Changing a Minibinder Against CoaBC, One Design at a Time

The target is the bifunctional phosphopantothenoylcysteine decarboxylase/phosphopantothenate–cysteine ligase CoaBC from Coprobacillaceae, in a sequence that may cover only one of its domains.

Target sequence: NKPLKNKRVLITAGPTQETIDPVRYITNHSSGKMGYALAKRAFELGAKVTLITGPTNLDFPYGVKVIQIKSASEMFEAVKSKYQKQDYIIKAAAVGDYRVKEIAQDKIKKKDDILQLELIKNDDILAYLGQHKTEQIICGFAMETKNLIDHAKEKFIKKNCDLLVANNLKDPGAGFKNDTNKVTFITKDKIQQIELMTKNNLSDLILKELIKIKEEKHVNSN

Starting minibinder, 90 residues: MRAIVLELDGQEPFPLVQDDDAFDAGKRILAGATRNSDGSLTLTLTERDPDEDPKSLVFQDANVRARVIAVVDEDEVDAVFDAFFADDDN

Modelled complex:
């Protein structure tokens, strides 16, 4: 069954890297696994898939158009150039909230015991998508440290997405407590907690939920 | 390689990776965060007393709150941030 046949799906994945000087950058870490799994599954369901990805160690999914970027700004520009024609947009990338204010022309030399980084905020891709969507169905991801449901509800409203997929950071024994080990789906109609599952099963579930949301929106507009 | 997991102004937590090129591996920790008048943010990183627990550091002024919520090794970063799924064989 090919429920996404003739549908266009845009997915962002992986980290972004923010250049500090000609040889160094800061990065938000992301394996890219979730976004790549979503791209693979969307293709299997018949979609025309575009994957905008930061640097990962993963092989590109078969049959998917890949746009490689490094910085949050590059990802934002790629999203802006592609979003209007999409049926579904899934922002799964770990986009850095900050970049250095000025990129150094030469390698920054270490001085004594102090390193200062002056940072400015990057554009918020998910918020942009929520503000400018028309018929596109927007899915975002949220990672929290506490008060998962309340914070995810606030983020869902603030970002104006159609589905928000939220969970707590996992505790690797580093001393912070997790609120829950369940993924939370937030839509306009429901808040649903879902047992942790494999990335392939979660990808399938997310895509099915987005298809349902699109169908409900289409029926209501008739 | 080590990462400081940082929370700024209630924003989503993110790893600030420490390596030899930007942050001396394992030797630097967040020592300050200040919101500048133009809206930019200055992070100050300095060598830390190895006996201090960096995970309890919170910096707050009138315009910014910054908190180190974890310090993790390179091989643990994916485990912390791949929070949406259980591992599988693929």
């Amino acid at each position: 069954n090919k429920p996404l046949k003739n549908k266009r799906v845009l997915i962002t994945a992986g980290p972004t890297q923010e250049t500090i000087d000609p040889v160094r950058y800061i990065t938000n870490h992301s394996s890219g696994k979730m976004g790549y799994a979503l791209a693979k599954r969307a293709f299997e369901l018949g979609a025309k898939v575009t994957l905008i990805t930061g640097p990962t160690n993963l092989d590109f999914p078969y049959g998917v158009k890949v746009i490689q970027i490094k910085s949050a700004s590059e990802m934002f520009e790629a999203v802006k150039s592609k979003y209007q024609k999409q049926d579904y947009i899934i922002k799964a990338a770990a986009v850095g909230d900050y970049r250095v204010k000025e990129i150094a022309q030469d390698k920054i030399k270490k001085k004594d015991d102090i390193l200062q980084l002056e940072l400015i905020k990057n554009d918020d891709i998910l918020a942009y998508l929520g503000q400018h969507k028309t018929e596109q169905i927007i899915c975002g991801f949220a990672m929290e440290t506490k008060n998962l449901i309340d914070h995810a509800k606030e983020k869902f409203i603030k970002k104006n997405c159609d589905l928000l997929v939220a969970n707590n950071l996992k505790d690797p024994g580093a001393g912070f407590k997790n609120d829950t080990n369940k993924v939370t789906f937030i839509t306009k109609d429901k808040i649903q907690q879902i047992e942790l599952m494999t990335k392939n099963n979660l990808s399938d579930l997310i895509l099915k939920e987005l298809i349902k949301i699109k169908e409900e929106k289409h029926v209501n507009s008739n | 390689m080590r990462a400081i997991v940082l929370e700024l102004d209630g924003q989503e937590p993110f790893p600030l990776v420490q390596d030899d090129d930007a942050f001396d591996a394992g030797k630097r920790i967040l020592a300050g965060a200040t919101r500048n008048s133009d809206g930019s943010l200055t992070l100050t990183l300095t060598e830390r007393d190895p006996d201090e627990d960096p995970k309890s550091l919170v910096f707050q002024d009138a315009n910014v709150r910054a908190r180190v919520i974890a310090v993790v090794d390179e091989d643990e970063v994916d485990a912390v941030f791949d929070a949406f799924f259980a591992d599988d064989d693929n």

The structures and the binding effects below are plausible, but all of them were computed and none was measured.

The first design carried the mutation A86I, in the binder's first helix. In the starting minibinder, which was the first working design, Ala86 packed against the target's Leu196 and formed a backbone-to-backbone hydrogen bond with its Met197. Predicted binding was essentially unchanged, so the mutation was not carried forward. The modelled Ile86 reached more of the target, touching Leu196, Met197 and Thr198, and its backbone paired with both Met197 and Lys199. Elsewhere, the binder's Arg67 came close to the target's Lys146, a pairing of like charges. That repulsion may have offset some of the added contact, though the model does not settle the point.

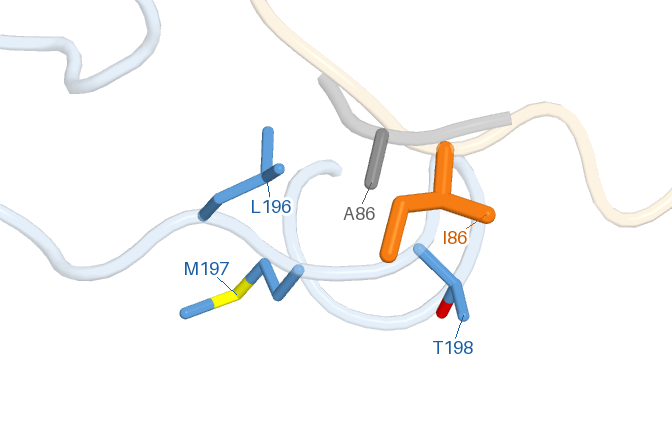
Close-up of A86I, with the old side chain in gray, the new one in orange, and the target's Leu196, Met197 and Thr198 in blue. The close-ups each come from a single predicted structure, whose polar contacts are dashed; the text counts only contacts that most of the models share.

The second design changed the same helix, by F81L. Phe81 of the binder had been lying against Met143 and Leu169 of the target. By the model, the new design was more likely to bind, and F81L became part of the working design. The whole binder shifted on the target, and Leu81 now rested on the target's His29. Around it, the binder's Glu12 lost both its salt bridge with Lys155 and its side chain's hydrogen bond to the backbone of Met143, while Phe14 gained contact with Ile26 and the backbone of Pro15 paired with that of Thr27. Because so much moved at once, the improvement probably belongs to the new placement as a whole rather than to the one contact made by leucine.

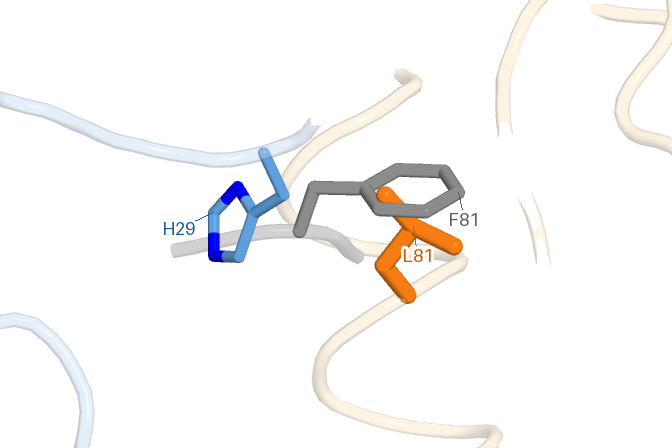
Close-up of F81L, with the old binder laid onto the new pose and the target's His29 drawn.

Next came E74Y, again in the first helix. Glu74 had made a hydrogen bond to Tyr25 of the target. The calculation favored the mutation, and Tyr74 was kept in the working design. The new tyrosine made only slight contact with the target's Thr27, and the bond to Tyr25 was gone. Elsewhere, the binder's Ala22 gained contact with Val23 of the target, while Gln11 lost its contact with Tyr98. These small exchanges do not explain the improvement. A visible hydrogen bond had been given up and predicted binding had still risen, which is a caution against judging a mutation by its hydrogen bonds alone.

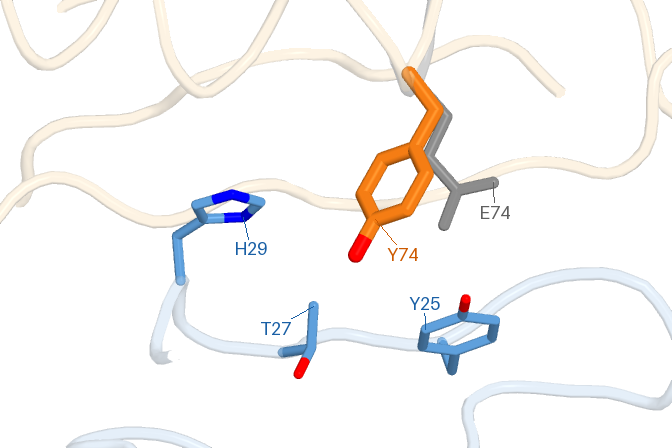
Close-up of E74Y, with the target's Tyr25, Thr27 and His29 drawn.

The design after that carried F85D, also in the first helix. In the shifted pose, Phe85 of the binder packed against three target residues: Thr145, Leu169 and Phe176. Predicted binding was reduced, and Phe85 stayed in place. Asp85 kept only the contact with Leu169. A likely reason is that a small, charged side chain is a poor partner for the greasy Leu169 and Phe176, where a large aromatic ring had been at home.

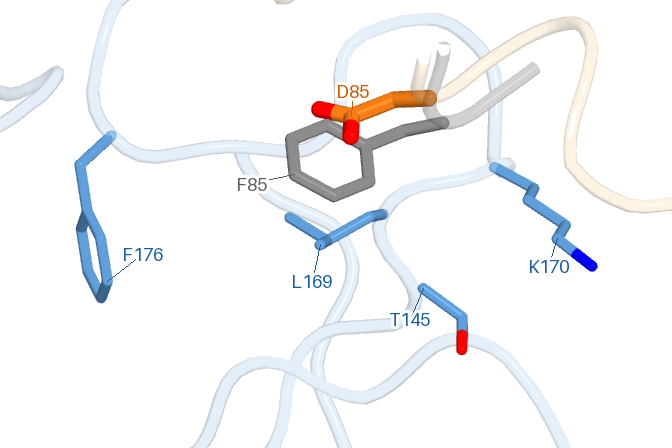
Close-up of F85D, with the target's Thr145, Leu169, Lys170 and Phe176 drawn.

The mutation E7N fell in the binder's first strand, at a residue with no steady contact with the target. The design was less likely to bind, by the model, and the working design kept Glu7. Asn7 touched nothing on the target either. Two contacts disappeared elsewhere: the binder's Asp19 no longer packed on Val23, and the backbone of Asp21 no longer made its hydrogen bond to Lys107. Nothing at position 7 itself accounts for the result, so the cause remains open.

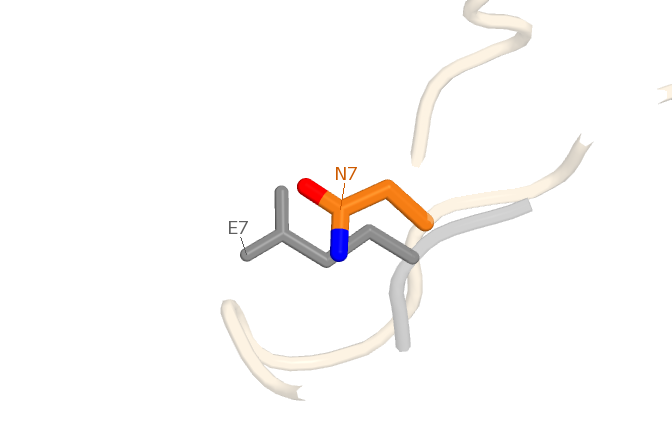
Close-up of E7N, where no target residue is close enough to be drawn.

F14W tested the second strand. Phe14 of the binder sat against the target's Ile26 and Tyr98. The calculation strongly disfavored this design, and the mutation was dropped. Trp14 still touched Ile26, but it traded Tyr98 for Leu119. Nearby, Leu16 lost its contact with Ile20, and the backbone pairing between the binder's Asp19 and the target's Val23 was lost. Tryptophan is aromatic like phenylalanine but larger, so its bulk probably did not suit the space available.

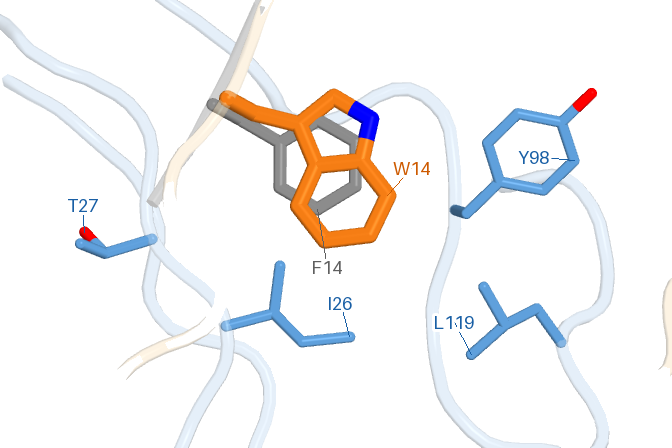
Close-up of F14W, with the target's Ile26, Thr27, Tyr98 and Leu119 drawn.

Two mutations were then made together: R2K in the first strand and N36L in the third. Arg2 had no steady contact with the target, and Asn36 only grazed Glu118. Predicted binding was reduced, and neither mutation was carried forward. Lys2 still touched nothing, and Leu36 grazed Glu118 much as asparagine had. The binder also lost the hydrogen bond from the backbone of Asp21 to Lys107 and the packing of Ala22 on Val23. The contacts at the two mutated positions do not explain the drop, and with both changed at once neither can be blamed.

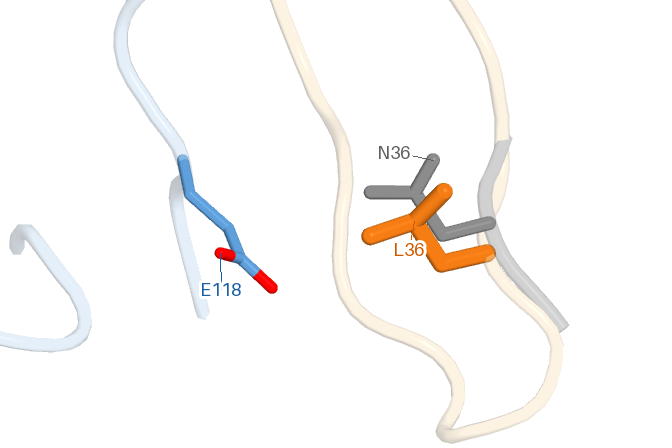
Close-up of N36L, with the target's Glu118 drawn.

Another pair followed: F23Y, in a loop, and R28K, in the third strand. Phe23 of the binder packed on Arg24, Lys110 and Leu115 of the target, while Arg28 lay near Lys110, positive charge facing positive charge. By the model, this design was far less likely to bind, and the working design stayed as it was. The complex could not be placed reliably, so there were no new contacts to interpret. On this evidence alone, the fault could lie with either mutation or with the two together.

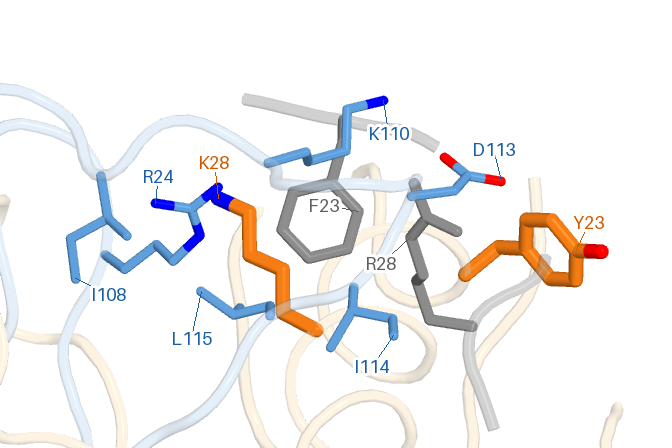
Close-up of R28K and F23Y, laid onto the earlier design's pose, with the target's Arg24, Ile108, Lys110, Asp113, Ile114 and Leu115 drawn.

R28K was then made by itself, against the same Arg28 and its uneasy position beside the target's Lys110. The calculation disfavored it, though less severely than the pair, and Arg28 was retained. Lys28 packed on Lys110 but still set one positive charge against another. Asp20 of the binder gained a salt bridge with the target's Lys107, while the backbone of Asp21 lost its hydrogen bond to that same lysine. Swapping one positive residue for another did nothing to relieve the repulsion, which may be why it brought no benefit.

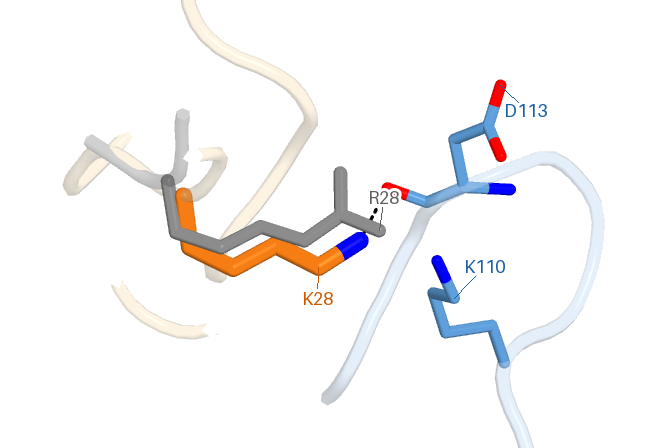
Close-up of R28K, with the target's Lys110 and Asp113 drawn.

F23Y returned in the next design, this time with Y74R in the first helix. The binder's Phe23 still packed on Arg24, Lys110 and Leu115, and Tyr74 made its slight contact with Thr27. Predicted binding was reduced, and both original residues were kept. Tyr23 held no steady contact with the target, whereas Arg74 formed a hydrogen bond to Tyr25. Tyrosine's added polar group may suit the greasy Leu115 less well than plain phenylalanine. That is only an inference, since F23Y was never made without a partner.

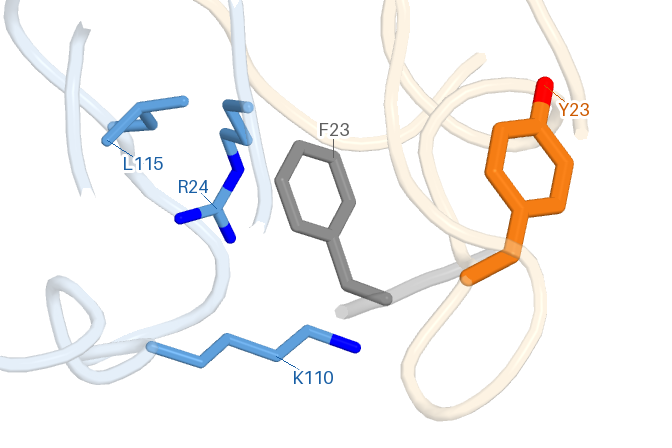
Close-up of F23Y, with the target's Arg24, Lys110 and Leu115 drawn.

Position 14 was revisited with F14L, replacing the Phe14 that rested on the target's Ile26 and Tyr98. Predicted binding was greatly reduced, and phenylalanine stayed. Leu14 touched the same two target residues, so a simple list of contacts would have missed the difference. Elsewhere, the binder's Leu81 lost its contact with His29, and Asp19 lost its packing on Val23. Leucine is smaller than phenylalanine and has no aromatic ring, so it probably filled the site less well. Taken with the tryptophan result, this suggests that the site suits a side chain of phenylalanine's size, and that being aromatic is not enough.

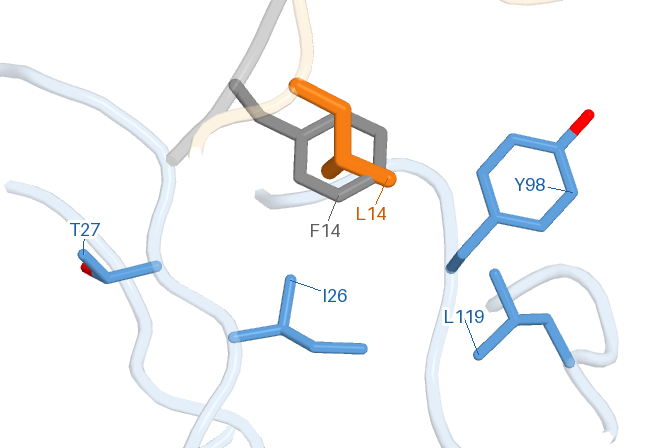
Close-up of F14L, with the target's Ile26, Thr27, Tyr98 and Leu119 drawn.

V17I made a subtler change in the second strand. Val17 packed on the target's Tyr25 and paired with it, backbone to backbone. The calculation disfavored the mutation by a wide margin, and Val17 was kept. Ile17 preserved both interactions and added a contact with Thr27. Meanwhile, the binder's Asp78 lost its salt bridge with Lys177, and Ala22 lost its contact with Val23. Isoleucine is only slightly larger than valine, but the extra bulk may have been too much for a tightly paired strand.

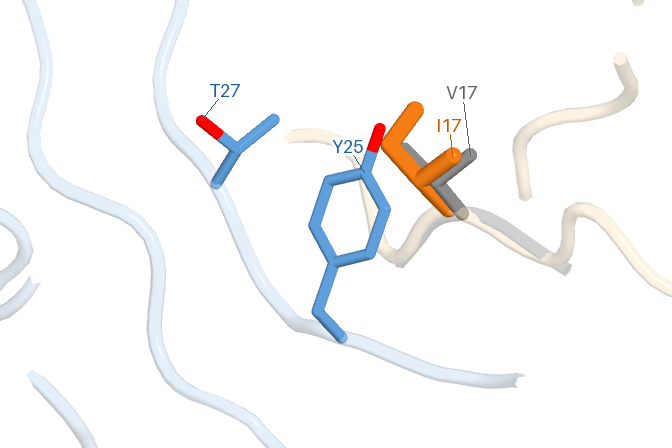
Close-up of V17I, with the target's Tyr25 and Thr27 drawn.

The following design combined L41D, in the fourth strand, with D88S, in a loop near the end of the binder. The backbone of Leu41 paired with that of the target's Leu119, and the backbone of Asp88 made a hydrogen bond to Lys170. By the model, this design was more likely to bind, and both mutations entered the working design. Asp41 kept the backbone pairing, while Ser88 made only faint contact with Thr145 and Lys170. The binder's Leu8 gained a backbone hydrogen bond to Tyr98, Gln11 packed on Tyr98, and Leu16 reached Arg24. The backbone bond from Asp21 to Lys107 was lost here too, as it had been in several less favored designs, so its loss is not a dependable warning sign. The gain belongs to the pair, and nothing here divides it between them.

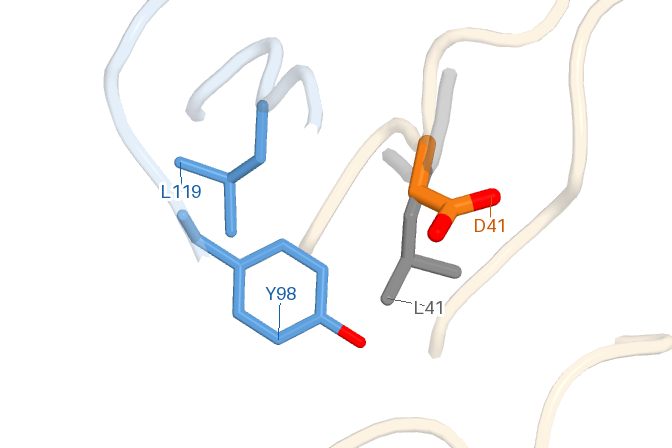
Close-up of L41D, with the target's Tyr98 and Leu119 drawn.

L43A was made two residues further along the fourth strand. Leu43 of the binder paired through its backbone with the target's Leu117 and packed its side chain on Leu119. Predicted binding was greatly reduced, and the working design kept leucine. Ala43 held the backbone pairing but lost the packing on Leu119. The binder's Leu8 also lost its backbone bond to Tyr98, and Leu16 its contact with Arg24. The likeliest reason is that alanine is too small to replace the greasy surface that leucine had offered.

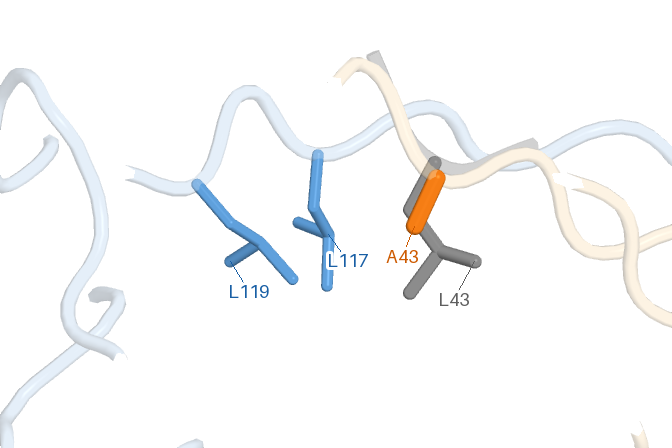
Close-up of L43A, with the target's Leu117 and Leu119 drawn.

D41K returned to position 41, where Asp41 was paired through its backbone with the target's Leu119. The design was disfavored by the calculation, and aspartate was retained. Lys41 kept that pairing and even added a hydrogen bond to Tyr98. Against this, Leu16 lost its contact with Arg24, Asp19 its packing on Val23, and the backbone of Ala22 its hydrogen bond to Lys110. Reversing the charge may have been unwelcome here, but the contacts do not show why.

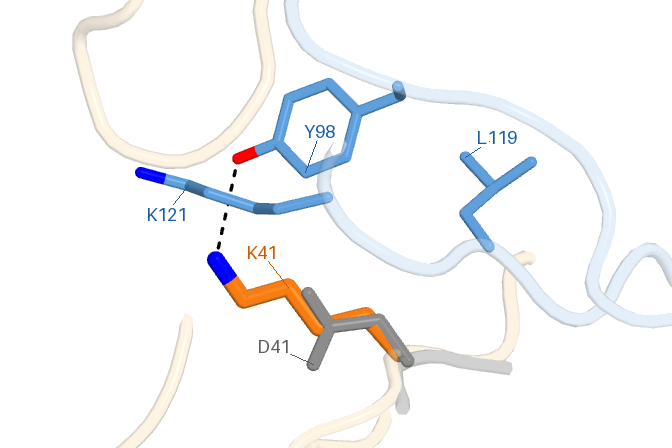
Close-up of D41K, with the target's Tyr98, Leu119 and Lys121 drawn.

The best design overall was therefore the one carrying F81L, E74Y, L41D and D88S. Its predicted binding was much improved over that of the starting minibinder.

Final minibinder: MRAIVLELDGQEPFPLVQDDDAFDAGKRILAGATRNSDGSDTLTLTERDPDEDPKSLVFQDANVRARVIAVVDYDEVDAVLDAFFADSDN

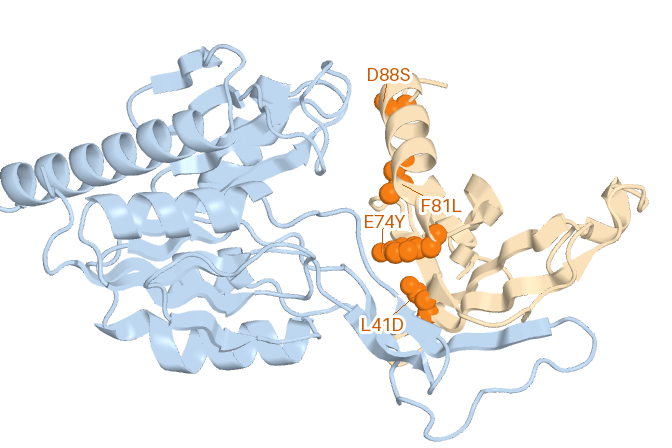
The whole final complex, with the target in pale blue, the binder in pale orange, and the side chains that differ from the start shown as orange spheres.

What does this target want from a binder? The predictions favor a strand laid along the target's own strand from Asp113 to Leu119. In the final model, binder residues 41, 43, 45 and 47 pair with it backbone to backbone. Within that strand, position 43 needs a greasy side chain of leucine's size, because alanine kept the pairing and still fared much worse. Position 41 tolerates a polar residue: aspartate was favored over lysine, although its advantage over leucine was seen only alongside D88S.

The second strand carries the other sensitive positions. Position 14 wants phenylalanine, with both the larger tryptophan and the smaller leucine strongly disfavored. Position 17 wants valine, and even isoleucine was too much. Phenylalanine also looks like the safer choice at position 23, though its replacement by tyrosine was tested only in company.

On the helix, position 85 should stay large and greasy to meet Leu169, and an acidic residue there is best avoided. Leucine at 81 and tyrosine at 74 were both favored, but the first came with a shift of the whole binder and the second has no clear explanation in its contacts. At position 28, lysine was no improvement on arginine beside the target's Lys110.

The target also offers several lysines, and the final model meets three of them with acidic binder residues: Asp38 with Lys101, Glu47 with Lys110, and Asp89 with Lys170. None of these three was mutated, so their importance is an expectation rather than a tested result. The broader lesson is to protect snug, greasy contacts first, and to be wary of a mutation whose only merit is one more contact or hydrogen bond: Ile17, Arg74 and Lys41 each gained one in designs that were predicted to bind less well.